# Reading an antibody interface with a KTSC domain

The target is a KTSC domain-containing protein from Paenibacillus: MLVPVESKQIAFCSYNEGESSLYLYYHTGDVAIFSSIGKTDYQSIIDSPNRYDTLMMIMKKSHTCAEIDPNFPELRMD

The starting binder is an antibody Fv, with heavy and light variable domains: VH: EVQLVESGGGLVKPGGSLKLSCAASGFTFSDYGMSWVRQTPEKRLEWVAMINSSGSSIYYPDSVKGRFTISRDNAKNTLYLQMSSLRSEDTAMYYCARNLVILLFQYWGQGTLVTVSA VL: DIQMTQSPASQSASLGESVTITCLASQTTNGLIAWYQQKPGKSPQLLIYAVDNLEDGVPSRFSGSGSGTKFSFKISSLQAEDFVSYYCQQGDLDSATFGGGTKLEIK

Backbone model:
């Protein structure tokens, strides 16, 4: 099931329980797939009033925010 | 405000070639995936090509793979479709579309007609 | 590729009635399901995306539902401008297919 994220770059997310994978669908036409995402973390994203911010905070724990949104300033290595 | 204007359609013989253009305005063209979708005389809709915002990822259905080439020029806000080895079943109205996401078509142009006939 | 079987091909109805159009996918989809309206002589217009999300500016009398292989599109309280054609569409990560369309005609 696709859930709106409603951000400038990321339109939707979905979760595959069997793979434990999070799918991100971009307006650019790209799809990003992240493995080893727990169902509890996914549930907190879809339940959030600001899904983009919650997504970035969950991915920040694993230092993957730059891969999700390269313009996210808190994870730029430069 | 989003505008997509197709051009380059016309009458062509089987085996011929044609290049379509789509001029985009009213949005930041380089931020969006783009597609070509066609509608046959029988009113059937068929997706024919998709290109991501950078041009690094490109997709075709088997029916046109190897015959059609999608490209974009982000400096000119223009999408292209180079068609070759055209067949009668390629006769259709060709629409330029801005993707919502991969293979969902949010905004459509008015179309340009391609007729492939002996 | 996933085939989309849309039914009915045509439907007659009166103003103020409700209609339901269905699409059956040949195999389970990922939920990239859209519904388009096409007025005569015009290009298609997106109404519903990701099964049940209304595009901005689309009246609330339009709705979508479904999961797996069966998807439905409903118009409540038909207006005169609604008597046009409708298409379902599924997207996979590497392909997109459309239903055959439904022409809605005023009775």
């Amino acid at each position: 099931m696709l859930v709106p994220v409603e951000s400038k770059q990321i339109a939707f997310c979905s979760y595959n329980e069997g793979e434990s994978s999070l799918y991100l669908y971009y307006h650019t036409g790209d799809v990003a797939i992240f493995s080893s995402i727990g169902k509890t973390d996914y549930q907190s994203i879809i339940d959030s009033p600001n899904r983009y911010d919650t997504l970035m905070m969950i991915m920040k724990k694993s230092h993957t925010c730059a891969e999700i949104d390269p313009n996210f300033p808190e994870l730029r290595m430069d | 405000e989003v505008q997509l204007v197709e051009s380059g359609g016309g009458l062509v013989k089987p085996g011929g070639s044609l290049k379509l253009s789509c001029a985009a305005s009213g949005f930041t063209f380089s931020d969006y995936g783009m597609s070509w979708v066609r509608q046959t005389p029988e009113k059937r809709l068929e997706w024919v090509a998709m290109i991501n915002s950078s041009g690094s990822s490109i997709y075709y259905p088997d029916s046109v793979k190897g015959r059609f080439t999608i490209s974009r020029d982000n400096a000119k806000n223009t999408l292209y479709l180079q068609m070759s080895s055209l067949r009668s079943e390629d006769t259709a109205m060709y629409y330029c579309a801005r993707n919502l996401v991969i293979l969902l078509f949010q905004y459509w142009g008015q179309g340009t007609l391609v007729t492939v006939s002996a | 590729d996933i085939q989309m079987t849309q039914s009915p091909a045509s439907q007659s109805a009166s103003l103020g009635e409700s209609v339901t159009i269905t699409c059956l996918a040949s195999q389970t989809t990922n939920g990239l399901i859209a519904w388009y309206q096409q007025k005569p002589g015009k290009s298609p217009q997106l109404l519903i995306y990701a099964v049940d999300n209304l595009e901005d500016g689309v009246p609330s009398r339009f709705s979508g539902s479904g999961s797996g292989t069966k998807f439905s599109f409903k118009i409540s309280s038909l207006q005169a401008e609604d008597f046009v054609s409708y298409y379902c569409q599924q997207g996979d990560l590497d392909s997109a297919t459309f239903g055959g369309g439904t022409k809605l005609e005023i009775k």

Numbering runs sequentially along each chain rather than following an antibody scheme. All structures and binding outcomes here are computational estimates, and none has been measured.

The target site combines strand residues A11, F12, Y25, Y26 and G29 to V31 with loop residues M1, L2, P4, E6, H27 and T28. At the start, heavy CDR-H1 and CDR-H2 hydrogen-bond to target H27, T28 and D30. CDR-H3 lays the aliphatic side chains of heavy L100, V101 and I102 across target F12, Y25, G29 and V31, while the light chain meets target L2, F12 and V31.

Each candidate is compared with the parent sequence, the best design so far. Mutations always belong to the antibody.

## Candidate 1

Heavy S57P + heavy I102V + light Y49D is predicted to weaken binding. The shorter valine keeps target G29 but loses V31. Aspartate at light 49 only grazes target F12, where tyrosine rested against it, and proline gives up a faint contact with target D30. Reduced hydrophobic contact is a plausible cause. The starting design remains the parent.

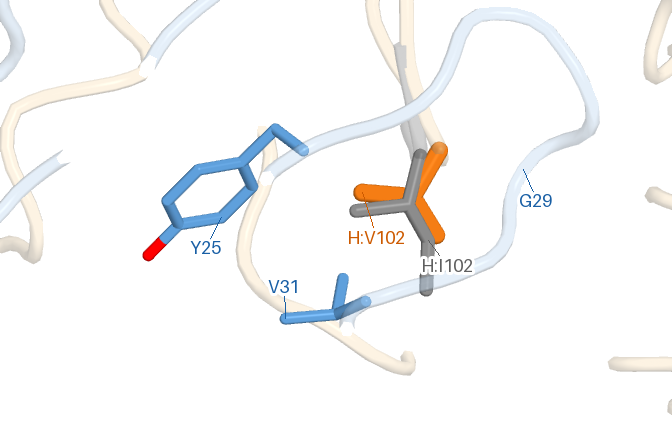
Heavy I102V near target Y25, G29 and V31, with the old side chain gray, the new one orange and target residues blue. Throughout, dashed lines are the polar contacts of just the one model drawn; the text goes by what most predictions agree on, which may be fewer bonds.

## Candidate 2

With heavy Y32F + heavy L100Q + light Y49D, predicted affinity decreases sharply. No reliable complex emerges, so we can reason only from the old contacts. Heavy L100 and light Y49 both lie against target F12, and making both polar may leave that ring poorly covered. Y32F, beside target H27, cannot be judged separately.

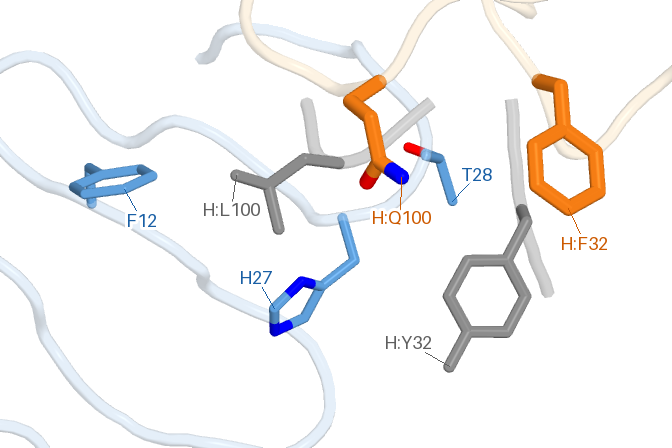
Heavy L100Q + Y32F with target F12, H27 and T28.

## Candidate 3

Heavy L100R + light L32Y + light L93V is disfavored by the calculation. The three leucines contact target F12, L2 and V31, respectively, and without them the binding geometry is uncertain. Arginine brings charge to a nonpolar contact, although the size changes in the light chain could matter as much.

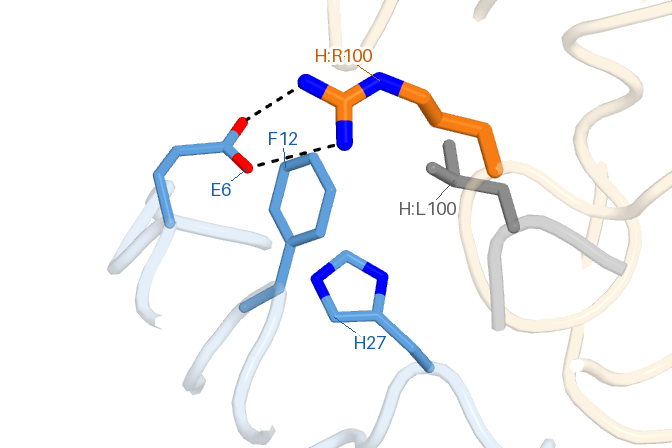
Heavy L100R with target E6, F12 and H27.

## Candidate 4

Heavy N52I + heavy L100V + light L32E is computed to be strongly unfavorable. The model cannot place this antibody with confidence. Isoleucine cannot make the side-chain hydrogen bond of heavy N52 to target D30, valine has less reach toward target F12, and glutamate puts a charge beside target L2. Any of these may contribute.

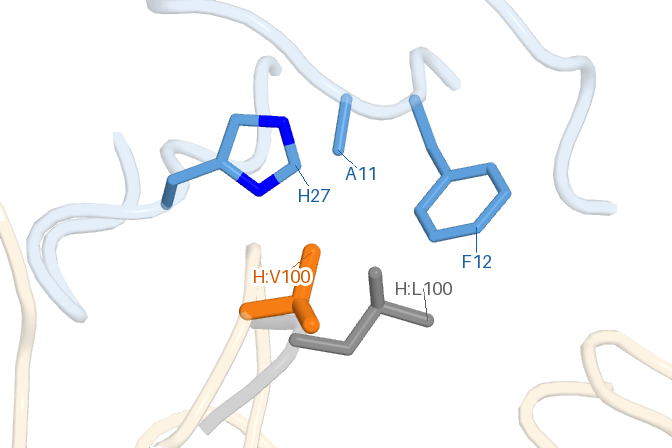
Heavy L100V laid onto the parent's pose, with target A11, F12 and H27.

## Candidate 5

Heavy N99L + light N53Y is predicted to strengthen binding. In CDR-L2, tyrosine turns a glancing contact with target P4 into real packing, as aromatic rings often do with proline. Heavy L99 only brushes target H27 and G29. The contacts point toward the tyrosine, but neither mutation is tested alone. Both enter the parent sequence.

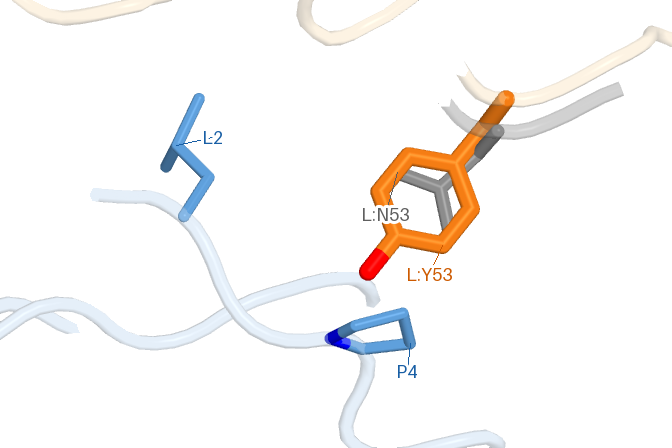
Light N53Y with target L2 and P4.

## Candidate 6

For heavy Y32N + heavy L99N + heavy L100Y, predicted affinity falls steeply. Heavy Y100 keeps the hydrogen bond between its backbone and target H27, and it spreads over target A11, F12 and H27, where leucine covered only F12. Heavy N99 remains marginal. However, heavy N32 scarcely reaches target H27 and T28, so losing the ring against H27 may outweigh the added contacts. The parent is unchanged.

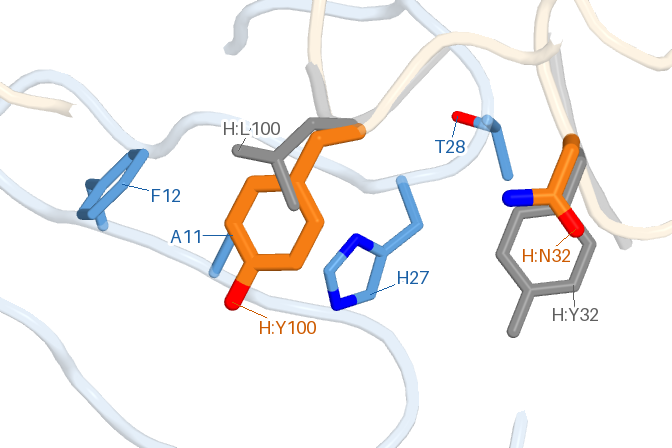
Heavy L100Y + Y32N with target A11, F12, H27 and T28.

## Candidate 7

Heavy L100M + heavy V101T leaves predicted affinity essentially unchanged. Methionine reproduces leucine's contacts with target F12 and H27. Threonine, similar in shape to valine, retains target F12 and Y25 and adds a hydrogen bond to the backbone of target Y26. An extra hydrogen bond need not bring a net gain, perhaps because the polar group must first shed water. Neither mutation is kept.

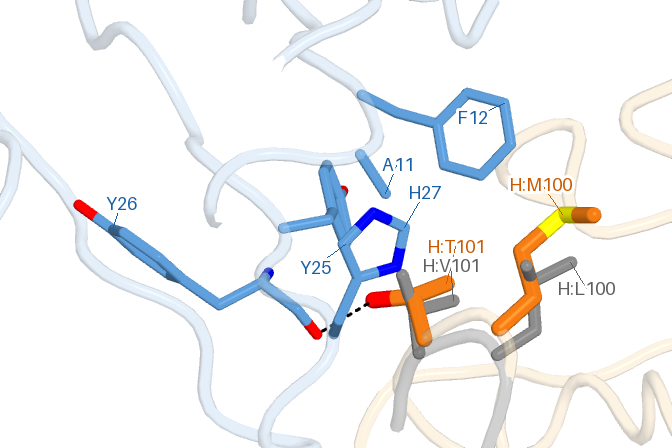
Heavy V101T + L100M with target A11, F12, Y25, Y26 and H27.

## Candidate 8

Heavy L99N + heavy L100Y + heavy V101S is favored by the calculation. Tyrosine again spans target A11, F12 and H27. Serine keeps target F12 and trades packing against target Y25 for a hydrogen bond to the Y26 backbone, while heavy N99 contributes little contact. Elsewhere, light N30 gains a backbone hydrogen bond with target L2, heavy L104 reaches target F12, and heavy I102 and light L93 release target V31.

Compare candidate 6, which shares heavy N99 and Y100: the difference must come from retaining heavy Y32, introducing S101, or both. All three mutations are carried forward.

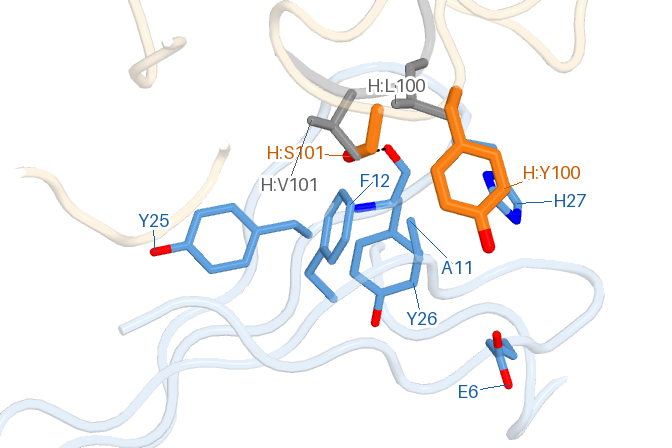
Heavy L100Y + V101S with target E6, A11, F12, Y25, Y26 and H27.

## Candidate 9

Heavy Y32R + heavy S53F + light L32Y is predicted to weaken binding greatly, and no dependable pose is found. Arginine removes the ring beside target H27. Phenylalanine may crowd the backbone pairing of heavy 53 with target T28, and tyrosine may not fit where light L32 meets target L2 and F12.

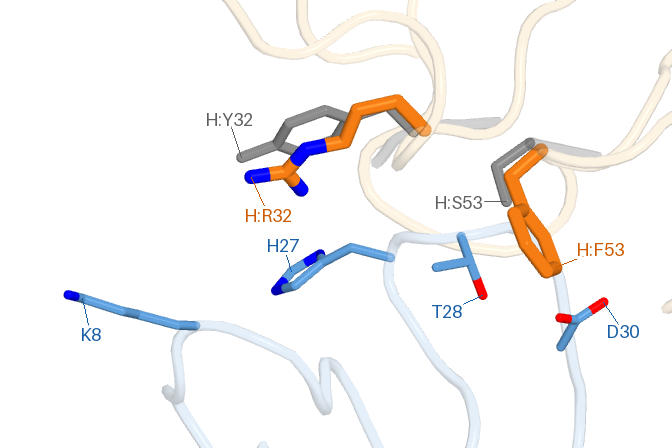
Heavy S53F + Y32R with target K8, H27, T28 and D30.

## Candidate 10

Predicted affinity decreases with heavy Y100L + light N30M + light G31V. Leucine keeps target F12 and the hydrogen bond to H27 but surrenders the packing against A11 and H27. Light M30 loses the backbone pairing with target L2, and light Y49 loses a hydrogen bond to target E6. Light V31 does gain contact with target L2 and Y25, apparently too little to compensate.

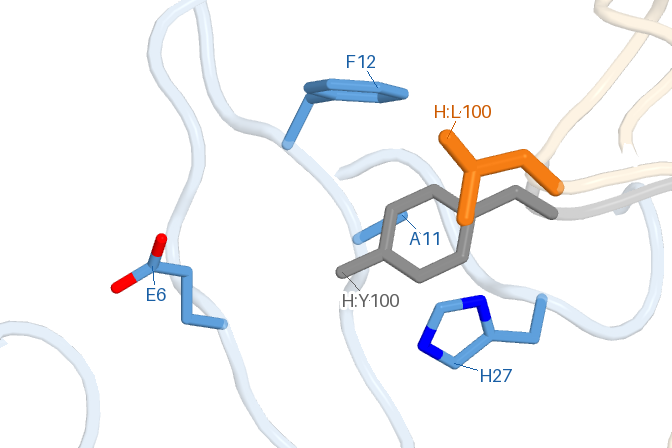
Heavy Y100L with target E6, A11, F12 and H27.

## Candidate 11

The calculation strongly disfavors heavy D31N + heavy G33L + heavy Y100W and leaves its placement unresolved. Heavy D31 is peripheral, but heavy G33 approaches closely enough to form backbone hydrogen bonds with target H27 and T28. A leucine there may obstruct that approach. Tryptophan may also be too large for the space tyrosine occupies.

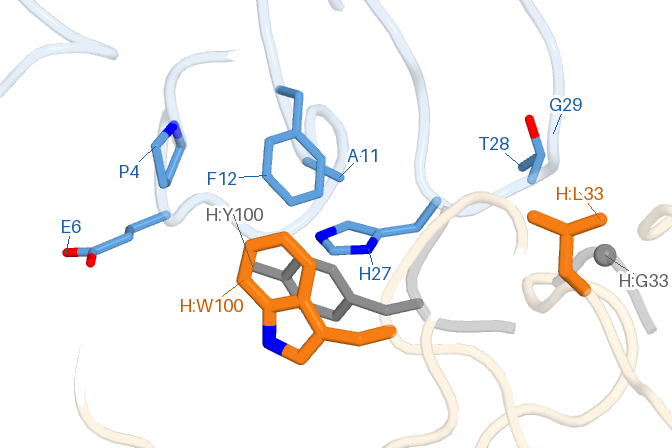
Heavy Y100W + G33L with target P4, E6, A11, F12, H27, T28 and G29.

## Candidate 12

Heavy G33V + heavy S53Y + heavy Y100K is computed to be highly unfavorable, again without a trustworthy complex. Two small residues that pair with the backbone of the target H27–T28 loop become bulkier, and lysine replaces the ring over target A11 and F12. Both crowding and lost packing are reasonable explanations.

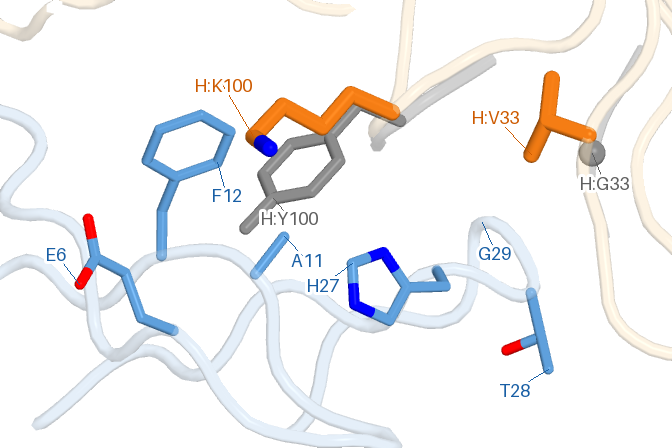
Heavy Y100K + G33V with target E6, A11, F12, H27, T28 and G29.

## Candidate 13

Heavy Y32D + light N30Y + light Y49R brings a large drop in predicted affinity. The pose is uncertain, but the parent shows what is at stake. Heavy Y32 lies against target H27, light N30 pairs with target L2, and light Y49 contacts target P4 and F12 while hydrogen-bonding to E6. Arginine could in principle pair with that glutamate, but any such benefit does not rescue this combination.

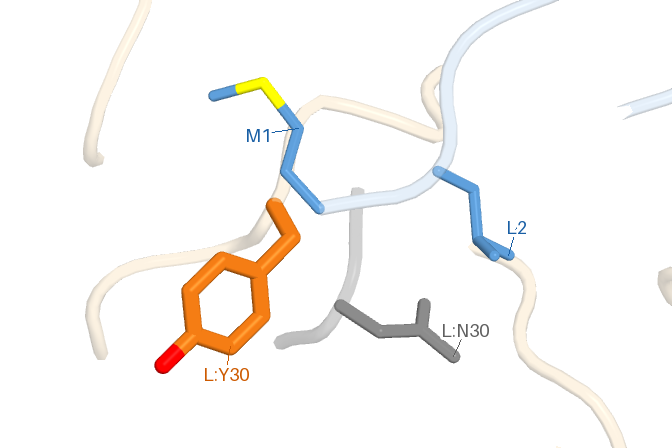
Light N30Y with target M1 and L2.

## Candidate 14

Heavy Y32F + heavy I102L + light Y53N is predicted to strengthen binding. Phenylalanine preserves the contact with target H27, suggesting that the hydroxyl is dispensable. Leucine branches farther from the backbone than isoleucine and reaches target L2 as well as Y25, which may explain the gain.

Light 53 returns to asparagine, giving up its packing against target P4 and a hydrogen bond to target R51. That tyrosine is evidently not essential here. Notice also that Y32F appeared in candidate 2, so a combination's outcome says little about any one member. This candidate becomes the parent sequence.

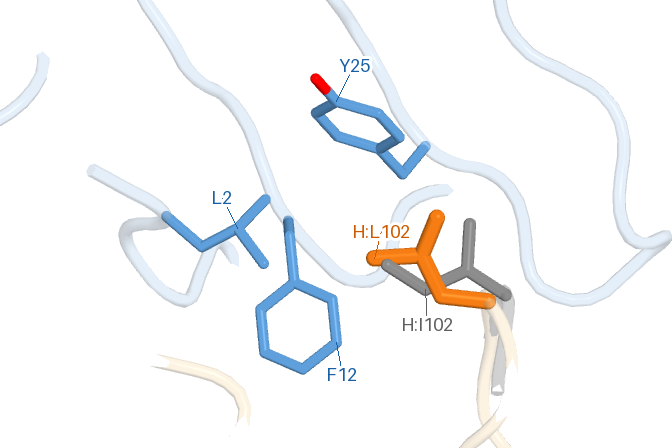
Heavy I102L with target L2, F12 and Y25.

## Candidate 15

With heavy S101V + heavy L102A + light G31D, predicted affinity decreases markedly. Valine cannot hydrogen-bond through its side chain to target Y26, alanine no longer reaches target L2, and light D31 only skims target M1 and L2. The antibody shifts, and heavy F32 and G33 lose their contacts with target H27. New hydrogen bonds from heavy A102 to target G29 and heavy S53 to target D30 seem unable to offset these losses.

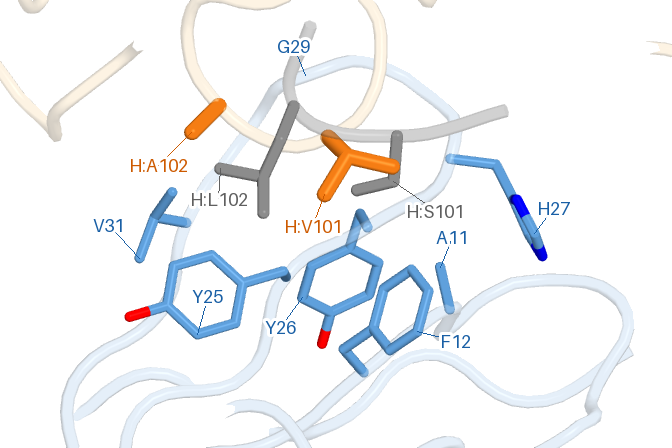
Heavy S101V + L102A with target A11, F12, Y25, Y26, H27, G29 and V31.

## Candidate 16

Heavy Y100F + light N30Y + light Y49H is strongly disfavored by the calculation, with no well-defined binding geometry. Phenylalanine removes only a hydroxyl from the ring over target A11, F12 and H27. The light mutations may disturb the pairing with target L2 and the hydrogen bond to target E6. Light N30Y also occurs in candidate 13, which makes it a suspect without isolating its effect.

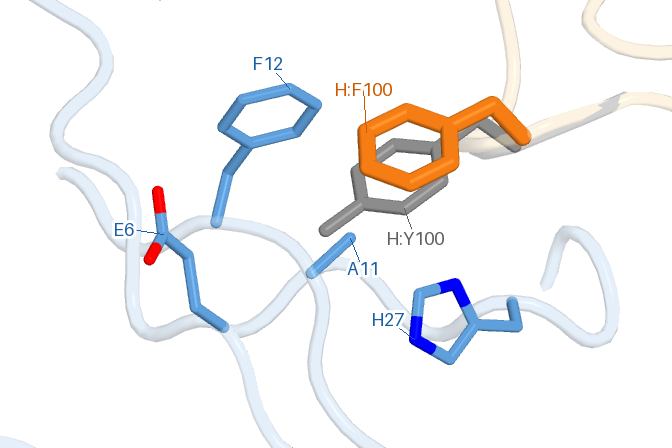
Heavy Y100F laid onto the parent's pose, with target E6, A11, F12 and H27.

## What the target asks of a binder

The best design overall is candidate 14: VH: EVQLVESGGGLVKPGGSLKLSCAASGFTFSDFGMSWVRQTPEKRLEWVAMINSSGSSIYYPDSVKGRFTISRDNAKNTLYLQMSSLRSEDTAMYYCARNYSLLLFQYWGQGTLVTVSA VL: DIQMTQSPASQSASLGESVTITCLASQTTNGLIAWYQQKPGKSPQLLIYAVDNLEDGVPSRFSGSGSGTKFSFKISSLQAEDFVSYYCQQGDLDSATFGGGTKLEIK

Its modelled interface is confident, and its predicted affinity is far higher than at the start. The net mutations are heavy Y32F + L100Y + V101S + I102L, since heavy 99 and light 53 have both reverted.

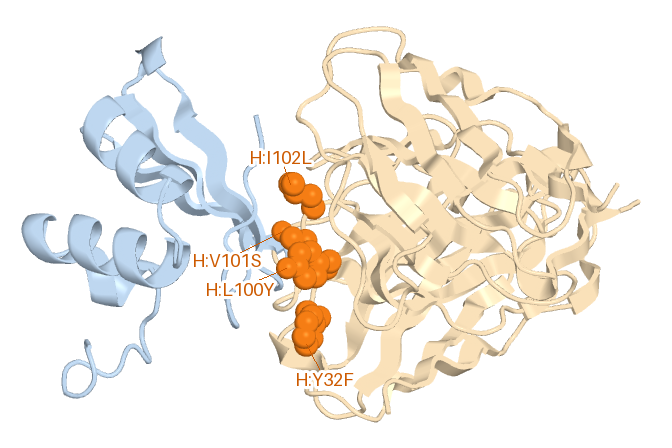
The final complex, with the target pale blue, the binder pale orange and side chains that differ from the start as orange spheres.

The predictions favor aromatic rings against target H27: phenylalanine or tyrosine at heavy 32, and tyrosine at heavy 100, which also covers target A11 and F12. They favor serine at heavy 101, bonded to the target Y26 backbone, and leucine at heavy 102, bridging target L2 and Y25. Small heavy G33 and S53 pair with the target H27–T28 loop, and heavy N52 bonds to target D30. On the light chain, N30 pairs with target L2, L32 covers target L2 and F12, and Y49 bonds to target E6.

The calculations disfavor combinations that add bulk at heavy 33 or 53, put charge or a polar amide at heavy 32 or 100, shorten heavy 102, or replace light N30, L32 or Y49. Because every candidate changes several residues, these single-position preferences remain inferences.